How does a small helical protein take hold of a surface made mostly of loops? The site here, on a DUF4326 domain-containing protein from Micrococcales, mixes positively charged arginines and exposed backbone with alanines, a proline and a tryptophan, so a binder faces polar and greasy groups side by side. Every structure and outcome described is a computed prediction, and none comes from an experiment.

The target sequence is: MTSPVRVRLSRRAGFTLPANTVSVAAPTRWANPFRPAARTLEANQAAVEHFTAYLRRNPALVDQAVKELSGRNLACWCALNLPCHADIWLALVKPTASK

The starting minibinder, 86 residues long, is: SISAKDEHAIKNIMLVVFEEESEEAIENGVKEMVKKAGGDPDKLEKFLDKFIEIVKEQGGLEIPIFKKIAEKFKKRVEKAIKKLRS

Folding the sequences together gives this model.
């Protein structure tokens, strides 16, 4: 595995996170405190925009995420075809290192 | 004591409670925790303590909306504990 991916959480009994996977859903410190107003693409996009602005105000949280989330798959509830704060985390913690 | 199976159940309750952020989700989470504790108020109290500990460890109490949800859940479980002990 060369690049971390999003993983969708499930409420189904017996569901467990795959290996090398961290939840970024509520109530973790990585969660988006700005819920989408509806279950639509537009509302998810707006929630992601709010999350991006929130991270700009919280650089210490981003620094911590680089240490703890880098290289890990990130799980949340959003359908994989919808934008999600997990996408922002994946982009921010992506290594830019050589090789 | 809290077994690994019980801790997994507590974590599953937590995910549902915080994902929906509704009074119904809180009530369902309380019912499920009581069920997993076998209706034993001492075990239920230990499950609640573990639930709050996990939320705190995950940083959720630093986020006002999650803190509010955790406080509502705690109050509802404490009410259930009192009822089971009466």
């Amino acid at each position: 595995m060369t690049s971390p991916v999003r993983v969708r959480l499930s409420r189904r009994a017996g569901f467990t996170l795959p290996a090398n996977t961290v939840s970024v859903a509520a109530p973790t410190r990585w969660a988006n405190p700005f819920r989408p107003a509806a279950r639509t693409l537009e509302a998810n996009q707006a929630a992601v925009e709010h999350f991006t602005a929130y991270l700009r105000r919280n650089p210490a949280l981003v620094d911590q995420a680089v240490k703890e989330l880098s290289g890990r798959n990130l799980a949340c509830w959003c359908a994989l075809n919808l934008p999600c704060h997990a996408d922002i985390w994946l982009a921010l913690v992506k290594p830019t290192a050589s090789k | 004591s809290i077994s690994a199976k019980d801790e997994h159940a507590i974590k599953n309750i937590m995910l549902v409670v915080f994902e929906e952020e509704s009074e119904e989700a809180i009530e369902n989470g309380v019912k499920e925790m009581v069920k997993k504790a076998g209706g034993d108020p001492d075990k239920l109290e230990k499950f609640l303590d573990k639930f709050i500990e996990i939320v705190k460890e995950q940083g959720g109490l630093e986020i006002p909306i999650f803190k509010k949800i955790a406080e509502k859940f705690k109050k509802r479980v404490e009410k259930a504990i009192k009822k089971l002990r009466s």

In the starting model, binder M14, F18, V55 and F66 surround target P27, while binder L15 and E19 lie against target W77. Binder E21 and E62 pair with target R35 and R29, and the backbone at binder Q58 and G60 hydrogen-bonds to the backbone of the same proline-bearing loop. Replacements are always in the binder. Each mutant is built on, and compared with, the best design so far, called the incumbent.

What happens with E19→M + E21→V, at the end of helix 1 and in the next loop? The pair is predicted to be damaging. E19 normally touches target W77 and bonds through its backbone to target R35, with which E21 forms a salt bridge. The mutant cannot be placed reliably on the target. Removing both acids beside an arginine is a plausible cause.

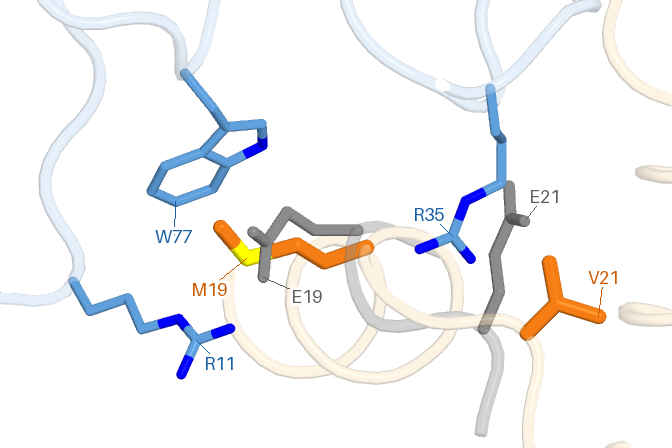
E19→M + E21→V near target R11, R35 and W77, with old side chains in gray, new ones in orange and target residues in blue. These views use one predicted model apiece and draw its polar contacts as dashes; the discussion ignores those that don't recur across predictions.

How does Q58→F + E62→R + F66→L, running from helix 3 to helix 4, fare? The predicted effect is strongly negative, and no dependable pose emerges. In the incumbent, Q58 lies against target T28, E62 pairs with target R29, and F66 covers target A26, P27 and A31. Added bulk, a reversed charge and a lost ring could each contribute.

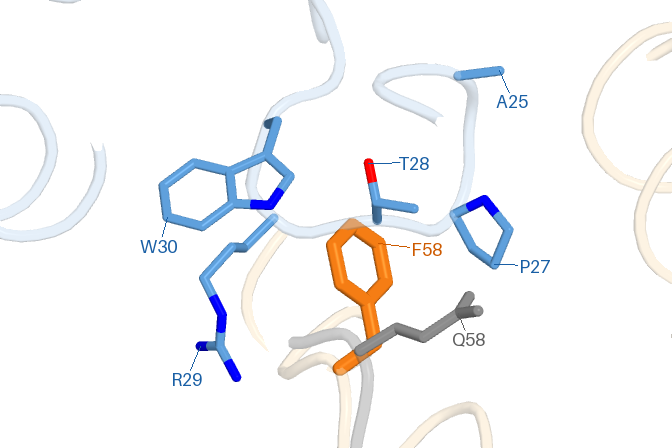
Q58→F, with the mutant laid onto the earlier design's pose, near target P27, T28 and R29.

What about E19→R + E20→Q in helix 1? This is predicted to be tolerated, leaving the incumbent in place. Binder R19 keeps the backbone bond to target R35 but leaves target W77 and approaches the like charge of target R39. Position 20 only grazes R35 either way, and binder E21 loses its salt bridge. These charge pairings seem dispensable in the starting design.

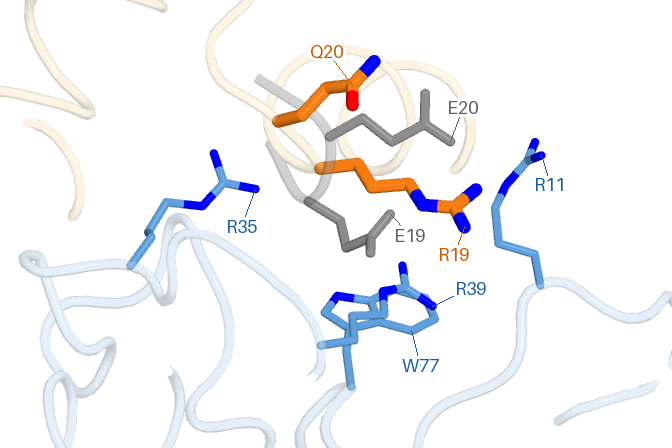
E19→R + E20→Q near target R11, R35, R39 and W77.

Does L15→M + E19→I + E57→P, in helices 1 and 3, change anything? The predicted effect is neutral, so the incumbent stays. Binder M15 and I19 still supply nonpolar surface to target W77, and position 57 remains marginal to target R29. The backbone bond from 19 to target R35 disappears, as do binder E62's salt bridge and binder F66's contact with target P27, at no evident net cost.

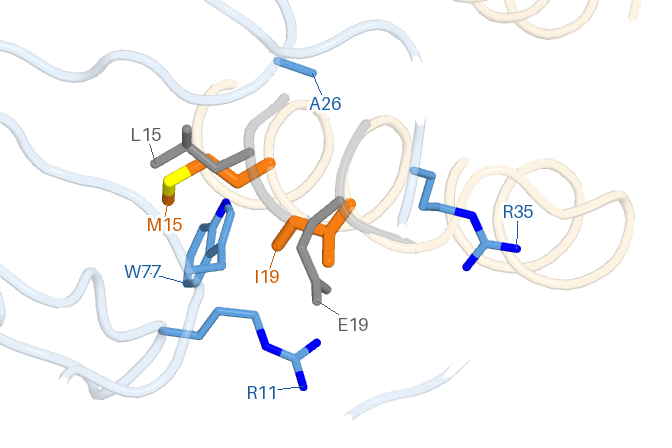
E19→I + L15→M near target R11, A26, R35 and W77.

What comes of H8→N + L15→F + F18→H along helix 1? The set is predicted to be highly advantageous and becomes the incumbent. Where H8 had no lasting contact, N8 hydrogen-bonds to target T16 and the backbone of target F15. Binder F15 reaches target S23 and P27 as well as W77, the leucine's only partner, and H18 takes over the contacts with target A26 and P27.

Binder N12 also gains a bond to target F15's backbone and binder V16 meets target W77, though binder E62 loses its salt bridge. Amides suit exposed backbone and a flat ring suits proline, which may explain the gain, but no single replacement can claim it.

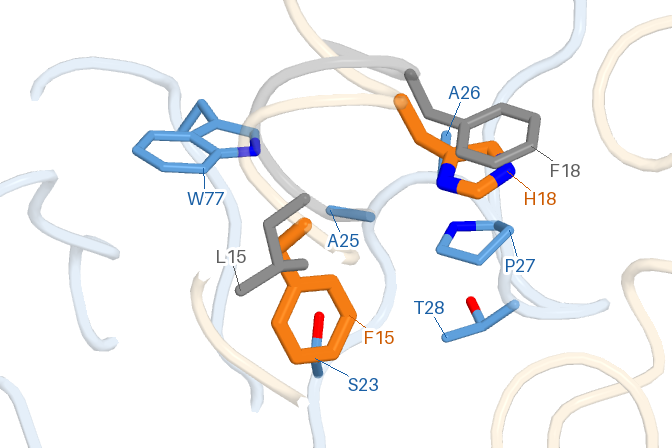
L15→F + F18→H near target S23, A26, P27 and W77.

Where does G59→W + G60→I, in the loop after helix 3, lead? It is predicted to be severely damaging, with no trustworthy placement. G59 only brushes target P27 and R29, but G60 bonds backbone to backbone with P27. Glycine permits close approach and unusual backbone angles, either of which large side chains may prevent.

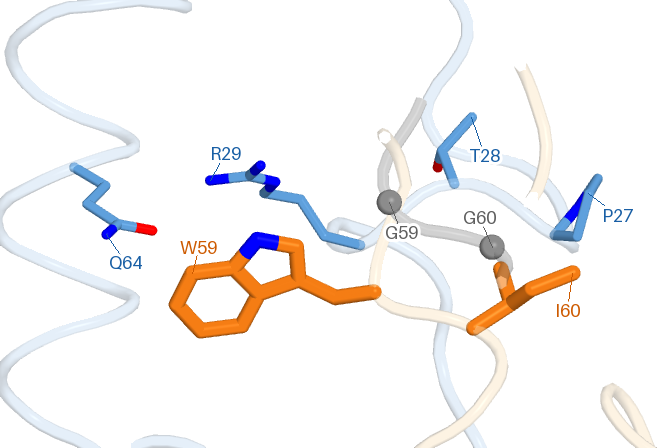
G60→I + G59→W near target P27, T28, R29 and Q64.

How about F15→H + E20→D + E21→Q, in helix 1 and the next loop? The predicted effect is large and negative. Binder H15 keeps target W77 and bonds to target A26's backbone, but gives up target S23 and P27. The salt bridges from binder 20 to target R11 and binder 21 to target R35 vanish, as do the bonds from binder N8 and N12 to target F15 and T16. New contacts, including binder N12 with target R11 and binder E62 with target R29, apparently cannot compensate.

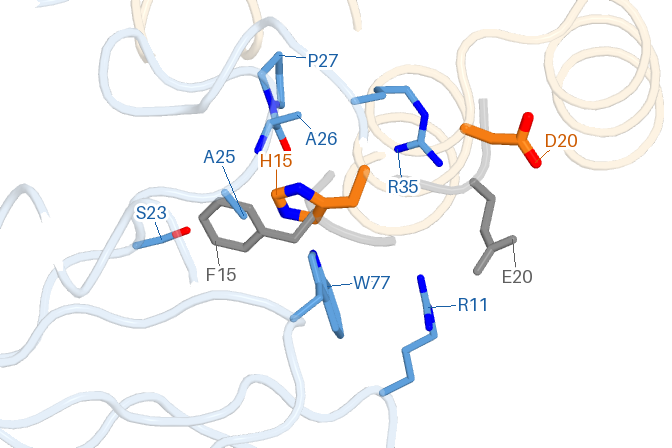
F15→H + E20→D near target R11, S23, A26, P27, R35 and W77.

What does F15→Y + E19→D + E21→L do in the same region? It is predicted to be very damaging. The tyrosine retains target P27 and W77 but misses S23. The shorter D19 pairs with target R11 in place of R35 and leaves W77, while L21 cannot form a salt bridge. Binder N8 loses its bond to target T16 and binder V16 loses W77, suggesting that helix 1 sits less well.

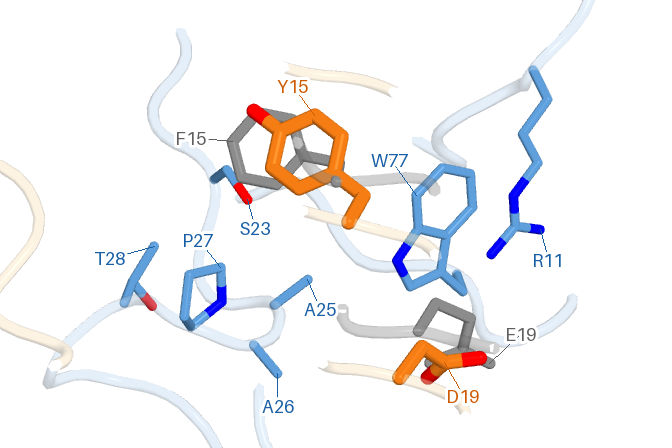
F15→Y + E19→D near target R11, S23, P27 and W77.

And F15→I + E19→D, with position 21 left alone? Here the predicted effect is heavily negative too. Isoleucine touches only target W77, dropping S23 and P27. D19 keeps W77 and the backbone bond to target R35 but shifts its salt bridge to target R11, and binder N8 loses its bond to target T16. The missing ring, the shorter acid or both may be responsible.

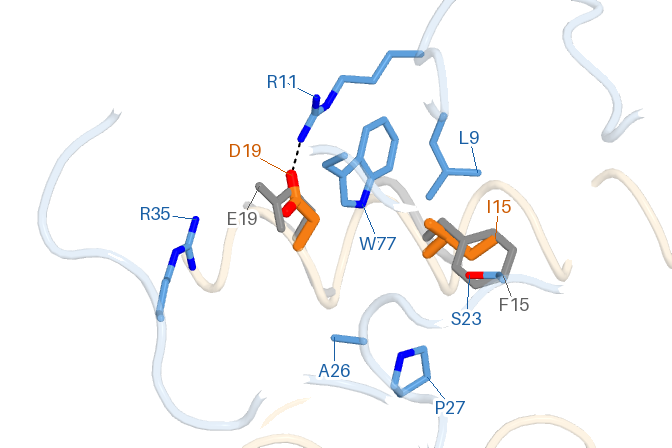
E19→D + F15→I near target R11, S23, P27, R35 and W77.

What follows from Q58→A + I65→E, in helices 3 and 4? The mutant is predicted to be advantageous and is carried forward. Alanine keeps both the contact with target T28 and the backbone bond to target R29, so the long glutamine seems unnecessary. Position 65 goes from no stable contact to skimming target R35, and binder F15 loses target W77. An acid near arginine may help, but the contacts do not clearly explain the gain.

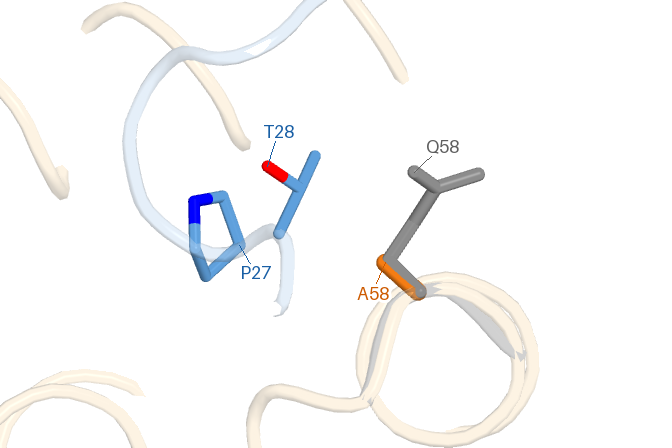
Q58→A near target P27 and T28.

How does the design take F15→Y + K36→L + K83→E, in helices 1, 2 and 4? The predicted effect is negative. Tyrosine meets target S23 and P27 just as phenylalanine does, and positions 36 and 83 stay off the interface. The contacts leave open whether the added hydroxyl or the distant replacements are to blame.

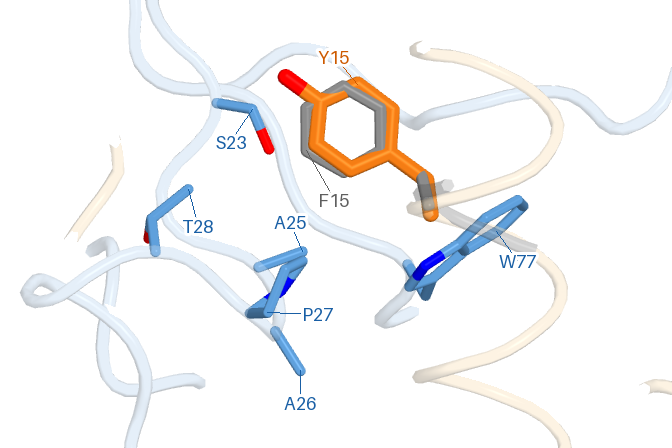
F15→Y near target S23, A26, P27 and W77.

What is the result of M14→V + G60→E, in helix 1 and the loop after helix 3? It is predicted to be badly damaging, and the model finds no convincing pose. Both original residues meet target P27, M14 by packing and G60 by a backbone bond. Valine may be too short, and glutamate may crowd the loop. Both mutants lacking G60 fare poorly, though each carries another replacement.

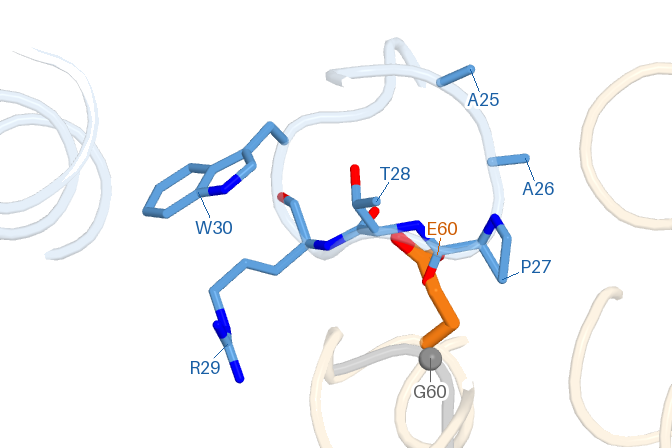
G60→E, with the mutant laid onto the earlier design's pose, near target A26, P27, T28 and R29.

What do I54→M + F66→Y bring to helices 3 and 4? The predicted effect is positive, making this the new incumbent. Y66 covers target A26, P27 and A31 as phenylalanine did, and neither residue at 54 holds a contact with the target. A hydroxyl suited to a polar edge, or better packing within the binder, might help, but the unchanged contacts cannot say.

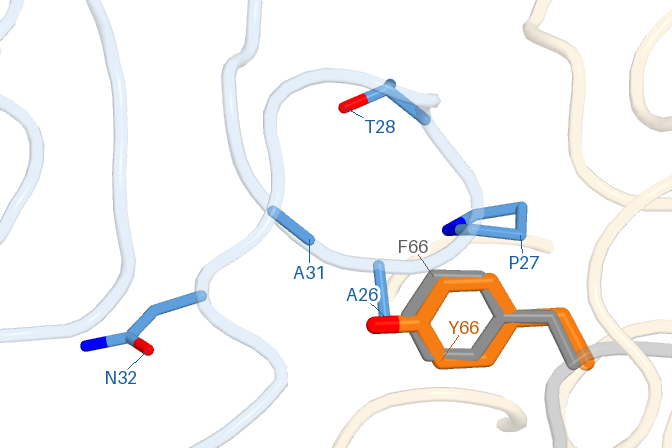
F66→Y near target A26, P27, A31 and N32.

How does N8→K + F15→L in helix 1 compare? This pair is predicted to be damaging. Lysine still rests against target T16 but makes none of the asparagine's hydrogen bonds, and binder N12 lets go of target F15's backbone. Leucine keeps target S23 but loses P27. Both losses fit the idea that the amide and the ring help seat this helix.

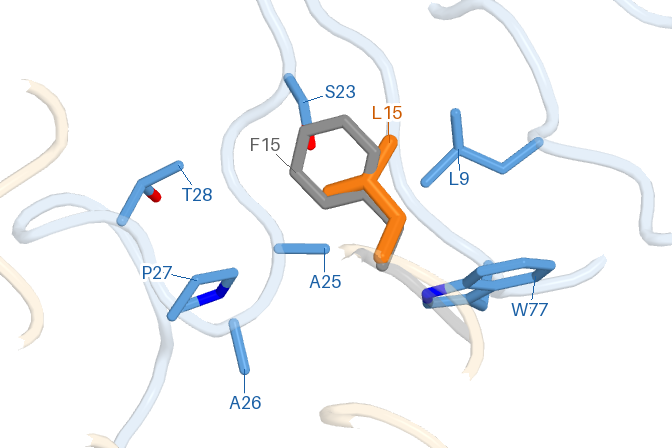
F15→L near target S23, A26, P27 and W77.

What of N12→D + H18→T + A58→R, in helices 1 and 3? The predicted effect is sharply negative, and the binder has no credible position. In the incumbent, N12 bonds to target F15's backbone, H18 lies over target A26 and P27, and A58 sits by target T28 and R29. Aspartate lacks the amide's hydrogen-bond donor, threonine lacks a ring, and arginine brings bulk and like charge near R29. Any of these could matter.

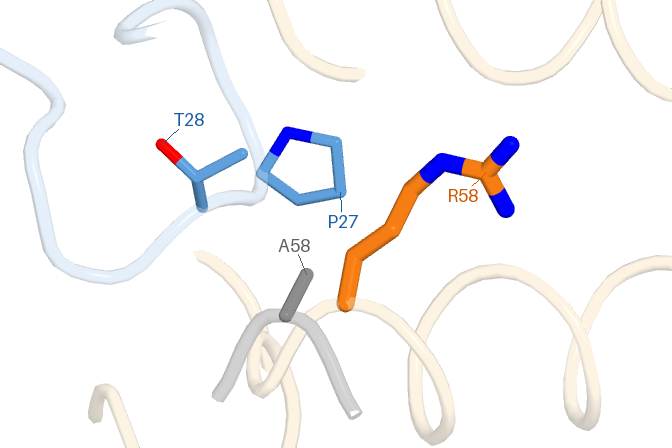
A58→R near target P27 and T28.

What happens in helix 1 with N8→K + F15→E + H18→F? The combination is predicted to be greatly damaging. K8 has no persistent contact, and binder E15 trades target S23 and P27 for W77. F18 keeps target A26 and P27 but loses the backbone bond to target R35. Binder N12, V16 and E19 also lose interactions, while binder E62 regains target R29. A charge probably suits the proline-facing position 15 poorly.

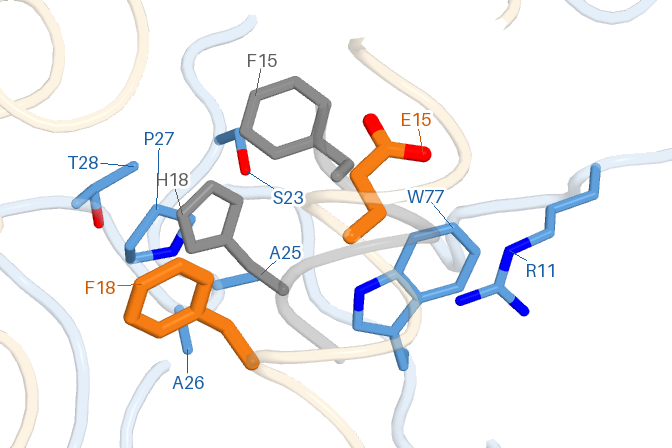
F15→E + H18→F near target R11, S23, A26, P27 and W77.

How does E20→R + Y66→T, in helices 1 and 4, turn out? A large negative effect is predicted. Position 20 loses its salt bridge with target R11 and only grazes target R35, while binder E19 switches from R35 to target R11 and R39. Threonine retains target P27 but not A26 or A31. Reduced cover and a positive charge among arginines are both plausible causes.

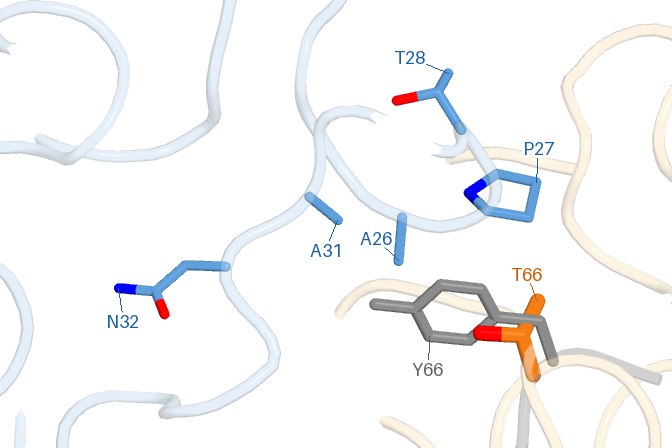
Y66→T near target A26, P27, A31 and N32.

The best design overall carries H8→N + L15→F + F18→H + I54→M + Q58→A + I65→E + F66→Y. It is predicted to be far better than the start, with a confidently modelled interface.

Its sequence is: SISAKDENAIKNIMFVVHEEESEEAIENGVKEMVKKAGGDPDKLEKFLDKFIEMVKEAGGLEIPEYKKIAEKFKKRVEKAIKKLRS

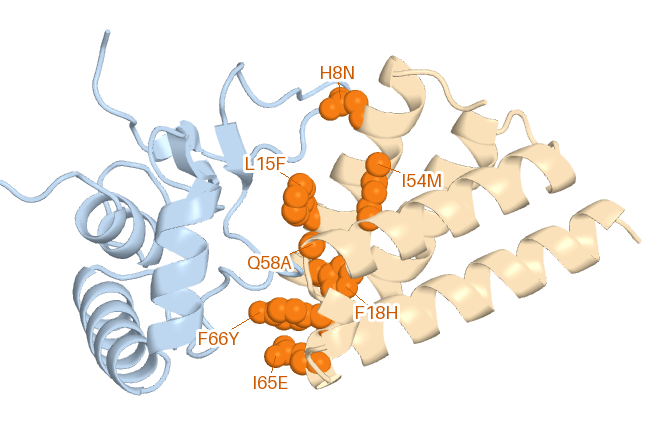
The whole final complex, with the target in pale blue, the binder in pale orange and side chains that differ from the start as orange spheres.

What, then, does this target want? The predictions favor enclosing target P27 and its neighbors with binder M14, V55 and flat rings: phenylalanine at 15, histidine at 18 and tyrosine at 66. They favor asparagines at binder 8 and 12 for the exposed backbone of target F15, and a small residue at 58 with glycine at 60, where the chains bond backbone to backbone. Binder V16 and E19 cover target W77.

Glutamates at binder 19 to 21 complement target R11 and R35, although the starting design tolerates losing some of that charge pairing. The salt bridge from binder E62 to target R29 appears optional.

The predictions argue against bulk at binder 58 to 60, lysine at 8, aspartate at 19, replacing the phenylalanine at 15, and losing the ring at 18 or 66. Since every mutant combines replacements, these preferences are inferred from patterns, and none is isolated.